# Substitutions in a minibinder against a Smithella STAS/SEC14 domain protein

The target is the STAS/SEC14 domain-containing protein from Smithella sp. SDB.

Target sequence: MDFLIKARLNSKVVIASVDGEWNKATFLLMRKKVINLLKNINARHLLLDVRHLKGKVSTMDFLKIAASGAFEVKLAAVYSENTNIEETVKFSRAEALNRGRLVKVFNDVAEAKEWLNFPELEYE

Starting minibinder: MILVFRLSLNSISKLKKFLFFLVENIDAKSMSIKVKSPGFSTELERGDKELSLREHVSAKLALYEDDDDDDVDLDVEVTVELN

Co-folded model of the target and the binder:
């Protein structure tokens, strides 16, 4: 299996880069691992770099990370031209409001860092 | 100076003992920990100095918190930059 999680830990932010095939199994594995990291260092901000993922990625998957645990996480996801992100995702009205607070998707790392309010992060 | 440790371990408990041994015995400026297991690999870097090396190791081990401890094959590489 070729799934890789690269993580960089700042005291308030987990930066996670994932490489490999995105499917139900790898999503559940990644979510579990990332939530354990956030919990361990008591961080509530996640920069999730999906620029190298293969397979179809849904923004609902990001909300499941940000809003489904014992704590809420502000999640900035970074994609590239090669990432197959589902561009139309239907949300209930309540989910759309929560998504706007907790999850945002970017094609630029600098914008993601600014949205998380950590523009000084050393990550490219 | 950069030191690189490469070893194969057969349990998460042994990984824990090795990593805490390094923290207790090496005065490191930075540490990078790569662990490869069947079907899954992790790499963890310390992102700022406010997170101690012990906290960094604890976070790496948290990646395996829910995993079975026995009969795993782990290829471990730790890169240490000394003070």

All structures and outcomes here come from computation, not from measurement.

## L63Y

Leu63, in the binder's second helix, rests against target Lys33 and Leu37, and its backbone hydrogen-bonds to Lys33. Tyrosine here is predicted to impair binding severely. No reliable bound arrangement emerges, possibly because the ring is too large for the space along the target helix. The starting design remains the current lead.

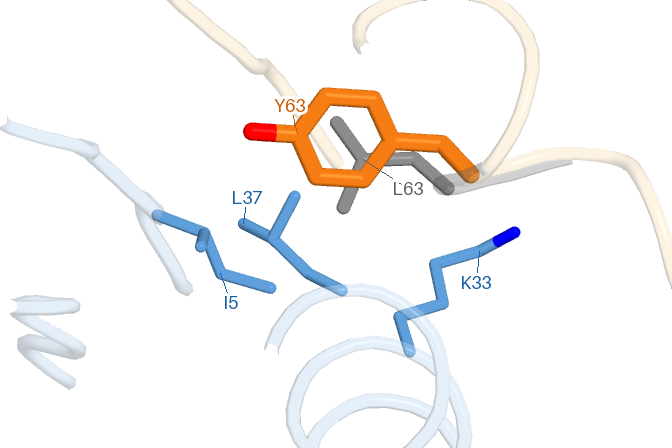
L63Y beside target Ile5, Lys33 and Leu37, with the old side chain gray, the new one orange and target residues blue. The close-ups each come from a single predicted structure, whose polar contacts are dashed; the text counts only contacts that most of the models share.

## K14S+L63A

This candidate trims the same leucine to alanine and changes Lys14, a first-helix residue with no lasting target contact, to serine. The pair is expected to reduce affinity sharply, and the binder's placement becomes uncertain. Lost packing against target Lys33 and Leu37 is the likelier cause, though neither substitution is tested alone.

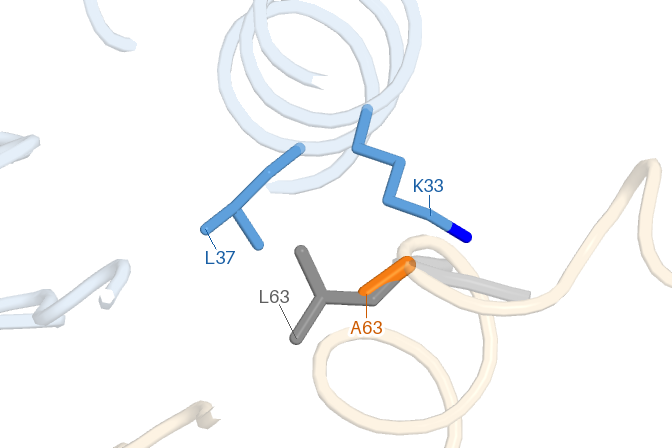
L63A with target Lys33 and Leu37.

## A62Q+E65Y

Binder Ala62, in the second helix, lies against target Asn36 and Asn40, with a backbone hydrogen bond to Asn36. Glu65, in the following loop, only grazes target Asn36 and Lys39. Enlarging both is predicted to impair binding greatly. The complex cannot be modelled with confidence. Glutamine may crowd a close approach between helices, but the tyrosine could also contribute.

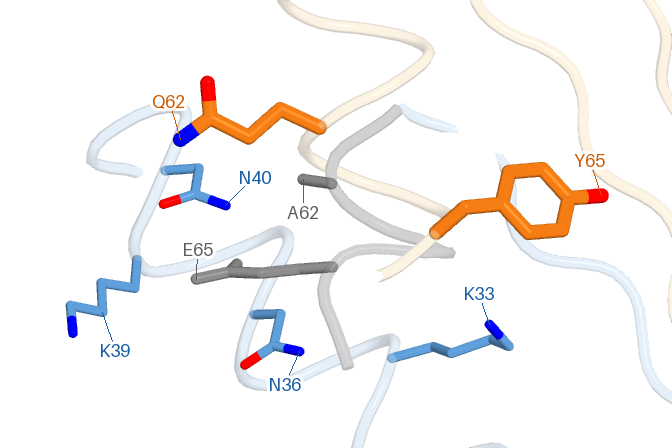
A62Q+E65Y with target Lys33, Asn36, Lys39 and Asn40.

## L44R

From the binder's third strand, Leu44 reaches target Ala7, Leu9 and Leu37. Arginine is expected to reduce affinity by a wide margin. No dependable pose results, plausibly because a long, charged side chain fits poorly in this nonpolar patch.

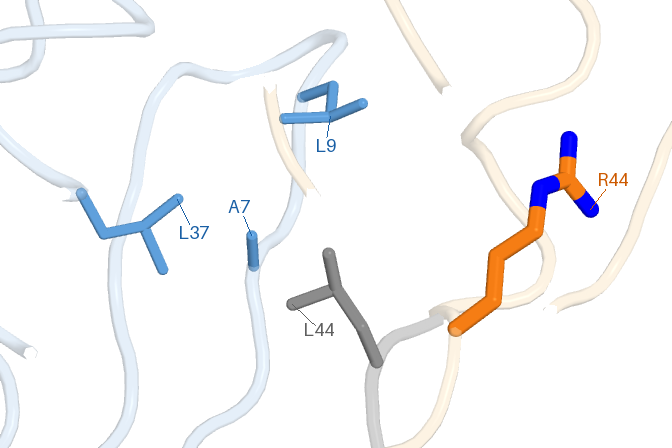
L44R facing target Ala7, Leu9 and Leu37.

## E43N+L44Y

Here Leu44 becomes tyrosine and its neighbour Glu43 becomes asparagine. The glutamate lies across target Leu4 and Lys6 while its backbone pairs with Ile5 and Ala7. Together the substitutions are predicted to impair binding badly, leaving no trustworthy complex. Asparagine is a poor strand former and tyrosine may overfill the leucine's site, so either could be responsible.

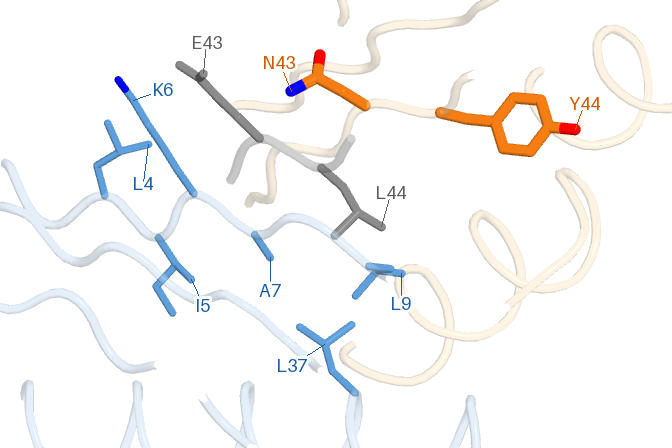
E43N+L44Y laid onto the current lead's pose, with target Leu4, Ile5, Lys6, Ala7, Leu9 and Leu37.

## S37M

Ser37 sits in the binder's second strand and has no consistent contact with the target. Methionine is predicted to improve binding, and this candidate becomes the current lead.

Met37 makes no lasting contact either. Elsewhere, binder Glu50 now meets target Asn10 in place of binder Asp48, and binder His56 settles against target Leu9. Binder Phe40 leaves target Leu29, and binder Gly47 loses its backbone bond to Leu9. The effect may act through the binder's own fold, but these contacts do not clearly explain it.

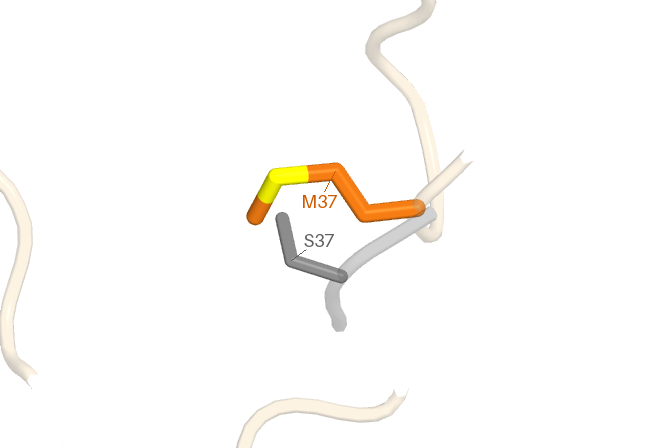
S37M, with no target residue near enough to draw.

## L44V

In the current lead, Leu44 contacts target Leu9 and Leu37. Shortening it to valine is expected to reduce affinity steeply. The binder is no longer placed reliably. Valine is nonpolar and suits strands, so the site probably also needs leucine's reach and shape.

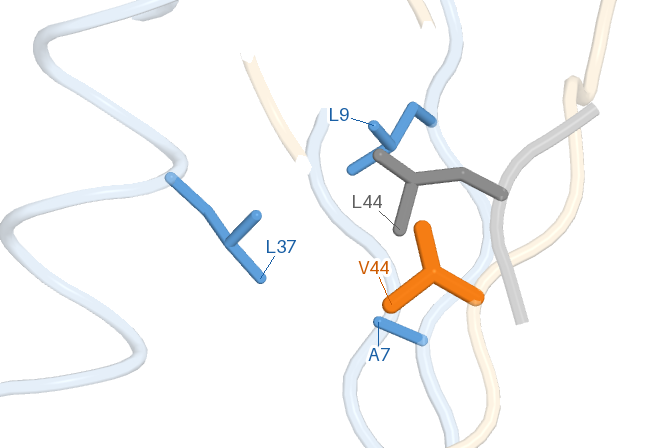
L44V with target Ala7, Leu9 and Leu37.

## A62S

Binder Ala62 now rests on target Asn40, and serine adds just a hydroxyl. The substitution is predicted to impair binding severely. With no credible complex to inspect, contacts cannot explain so large a response.

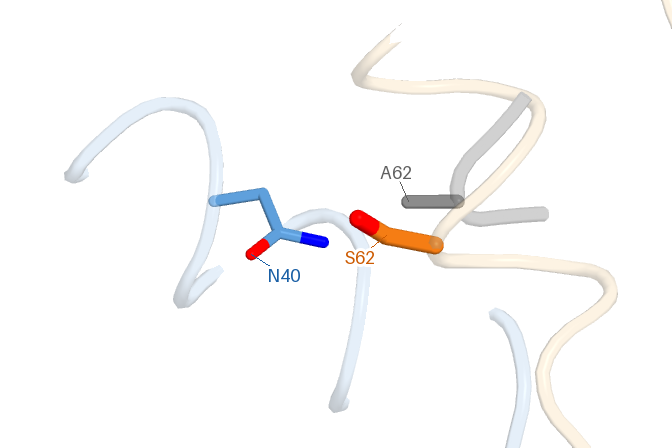
A62S next to target Asn40.

## E43T

Threonine replaces binder Glu43, which covers target Leu4 and Lys6 and pairs through its backbone with Ile5 and Ala7. This is expected to reduce affinity greatly, and the binding mode becomes uncertain. Threonine could make the same backbone bonds, which suggests that glutamate's length, or its negative charge near Lys6, matters.

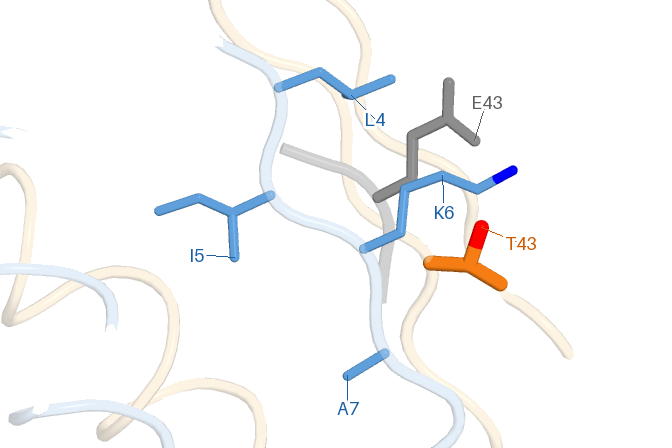
E43T laid onto the current lead's pose, with target Leu4, Ile5, Lys6 and Ala7.

## S41W+E50S

Ser41, in the binder's third strand, shares backbone hydrogen bonds with target Phe3 and Ile5, while binder loop residue Glu50 leans on target Asn10. Changing both is predicted to impair binding heavily. No convincing pose remains. Tryptophan's bulk might obstruct strand pairing, although the loss of the glutamate cannot be ruled out as the cause.

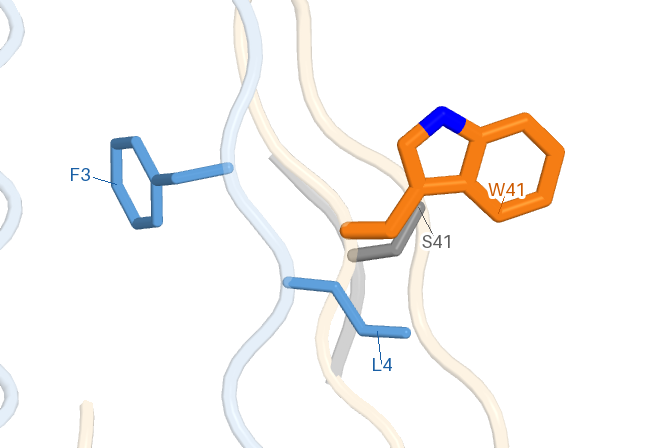
S41W with target Phe3 and Leu4.

## L44G

Glycine removes the side chain that binder Leu44 sets against target Leu9 and Leu37. That is expected to reduce affinity drastically, and the complex is poorly defined. An unfilled patch and a more flexible strand are likely reasons, in keeping with the valine result.

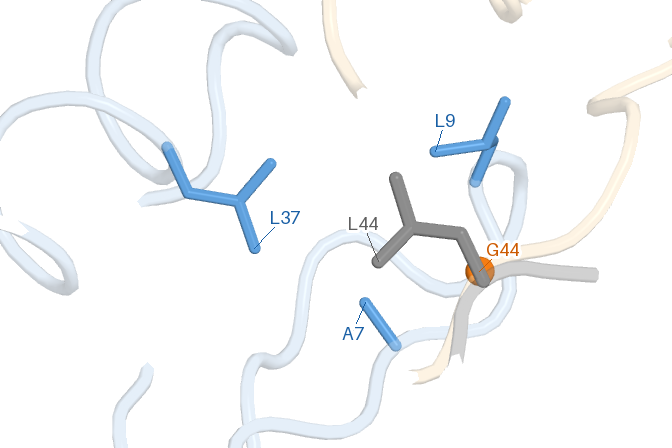
L44G laid onto the current lead's pose, with target Ala7, Leu9 and Leu37.

## T42S+A62S

Binder Thr42, in the third strand, only brushes target Leu4 and Ile5, and binder Ala62 sits against target Asn40. Serine at both positions is predicted to improve binding greatly, so both join S37M in the current lead.

Each serine keeps roughly its predecessor's contacts, and binder Ser58 gains a hydrogen bond to target Asn40. Since A62S alone fared so poorly, T42S evidently makes the difference in this background. Its faint contacts do not reveal how.

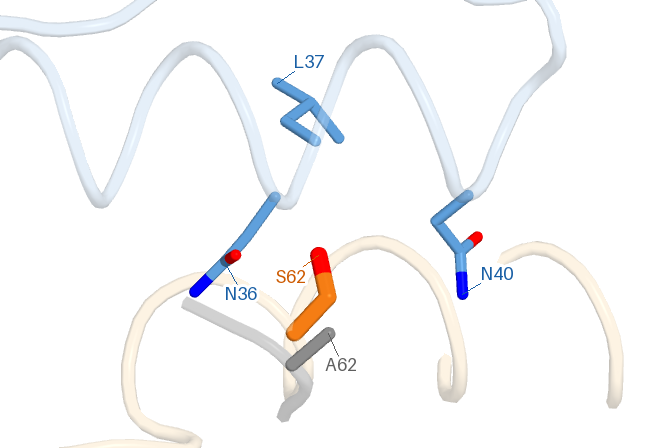
A62S with target Asn36, Leu37 and Asn40.

## H56F

His56, in the binder's second helix, touches target Leu9. Phenylalanine is expected to enhance affinity, and it is carried into the current lead.

Phe56 keeps that contact, and a wholly nonpolar ring probably suits leucine better than histidine does. Binder Gly47 regains its backbone bond to Leu9, while binder Asp48 meets target Asn10 and hydrogen-bonds to the backbone of target Ser11. In exchange, binder Phe40, Leu44 and Glu50 lose their packing with target Phe3, Leu37 and Asn10, respectively.

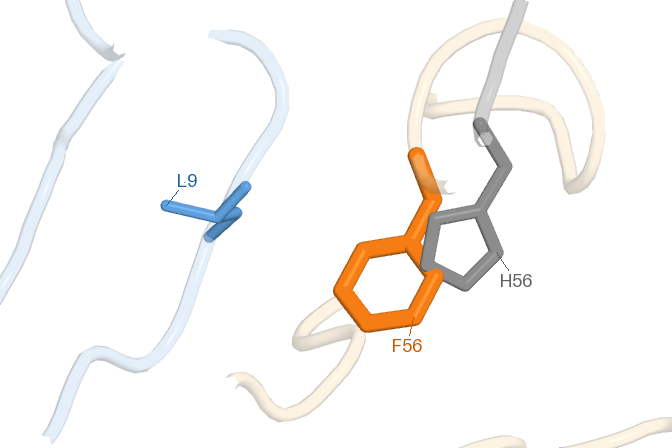
H56F against target Leu9.

## D48Q+L63W

This candidate alters binder Asp48, the loop contact with target Asn10 and Ser11, along with binder Leu63, still against target Lys33 and Leu37. The combination is predicted to impair binding severely and yields no reliable pose. An oversized ring would echo L63Y, but glutamine may also disturb the loop.

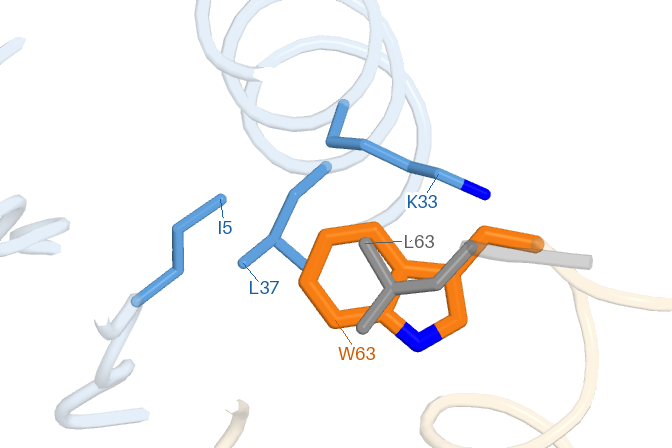
L63W with target Ile5, Lys33 and Leu37.

## S42T

Binder Ser42, in marginal contact with target Leu4 and Ile5, reverts to threonine. Affinity is expected to stay about the same, and the current lead keeps serine.

Thr42 touches those residues just as lightly, while binder Phe40 picks up target Phe3 and binder Asp66 picks up target Lys32. With Phe56 present, Ser62 apparently no longer needs Ser42, so a substitution's value can depend on the rest of the sequence.

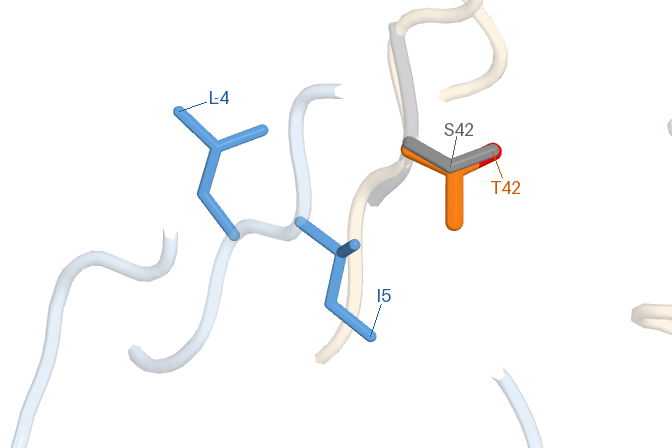
S42T near target Leu4 and Ile5.

## G47T

Gly47, in the loop after the binder's third strand, bonds backbone to backbone with target Leu9. Threonine is predicted to leave binding essentially unchanged and is not adopted.

Thr47 keeps the bond, adds another to the Leu9 backbone and lies against target Arg8. Binder Phe40 and Leu51 also gain contact with target Phe3 and Asn10, respectively. The extra contacts bring no predicted benefit, perhaps because the loop pays a price for losing glycine's freedom.

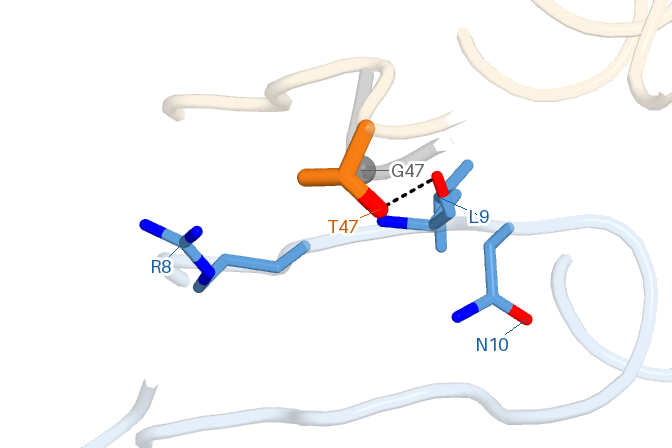
G47T with target Arg8, Leu9 and Asn10.

## F56Y

Tyrosine adds a hydroxyl to binder Phe56, whose ring rests on target Leu9. This is expected to reduce affinity sharply. Tyr56 hardly reaches Leu9, and a regained hydrogen bond from binder Ser58 to target Asn40 does not compensate. Taken with histidine, this suggests that the site prefers a ring without polar groups.

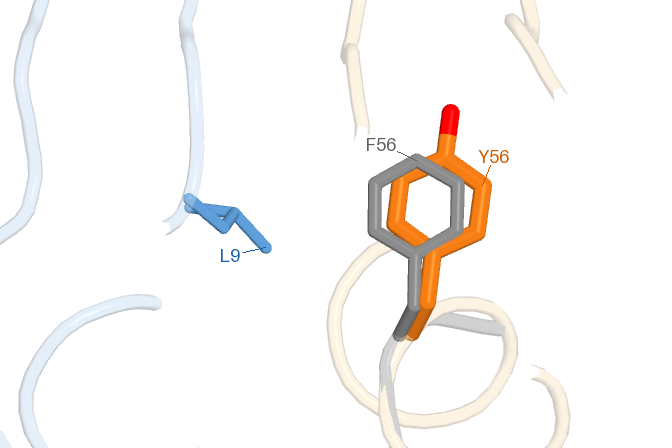
F56Y beside target Leu9.

## G39L+E55V

Gly39, in the loop before the binder's third strand, uses its backbone to hydrogen-bond with target Asp2 and Phe3. Glu55, in the binder's second helix, has no persistent target contact. Replacing both is predicted to impair binding greatly, and the current lead stands. No well-defined complex is found. The turn may need glycine's flexibility, or valine may weaken the helix.

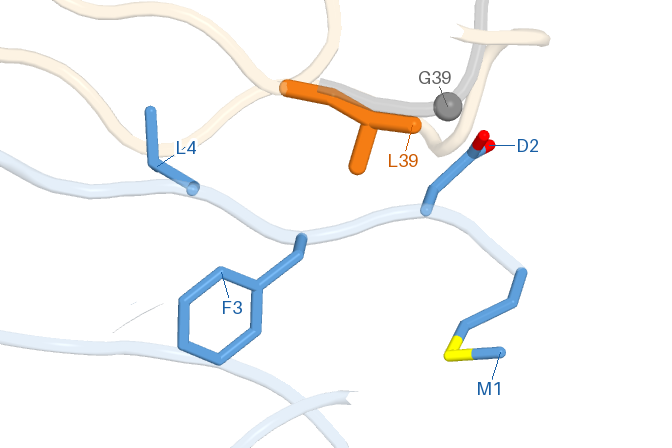
G39L laid onto the current lead's pose, with target Met1, Asp2, Phe3 and Leu4.

## S37M+T42S+H56F+A62S: the resulting design

The best design overall carries S37M+T42S+H56F+A62S. Its interface is modelled with confidence, and it is predicted to bind far better than the starting design.

Final sequence: MILVFRLSLNSISKLKKFLFFLVENIDAKSMSIKVKMPGFSSELERGDKELSLREFVSAKLSLYEDDDDDDVDLDVEVTVELN

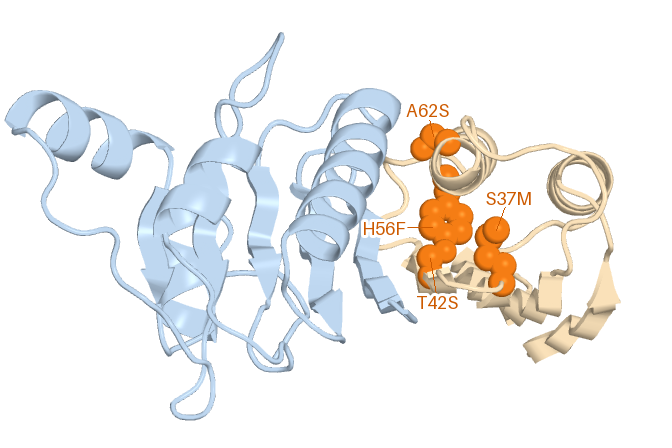
The whole final complex, with the target pale blue, the binder pale orange and the side chains of S37M+T42S+H56F+A62S as orange spheres.

## What this target wants from a binder

The predictions favor a binder strand paired along the target from Phe3 to Leu9, through the backbones of binder Gly39, Ser41, Glu43, Glu45 and Gly47. On that strand, the favored design places aromatic Phe40 against target Ile5 and Lys33, a long Glu43 over target Leu4 and Lys6, and acidic Glu45 in a salt bridge with target Arg8.

They also favor well-fitted nonpolar side chains: binder Leu44, Leu51 and Phe56 around target Leu9, and binder Leu63 against target Lys33 and Leu37. Polar contacts line the edges, with binder Asp48 and Glu50 at target Ser11, binder Ser62 and Glu65 at target Asn36, and binder Asp66 at target Lys32. Met37 appears to help the binder indirectly. Its position 42 accepts serine or threonine in the final background, and position 47 accepts glycine or threonine.

The predictions argue against shorter, charged or aromatic replacements for binder Leu44, resizing Leu63, shortening Glu43 and placing a polar ring at position 56. Bulk at binder positions 39, 41 and 62 is suspect too, although it appears only alongside other substitutions. Serine at 62 is favored only in combination, so avoid transferring it to another design on its own.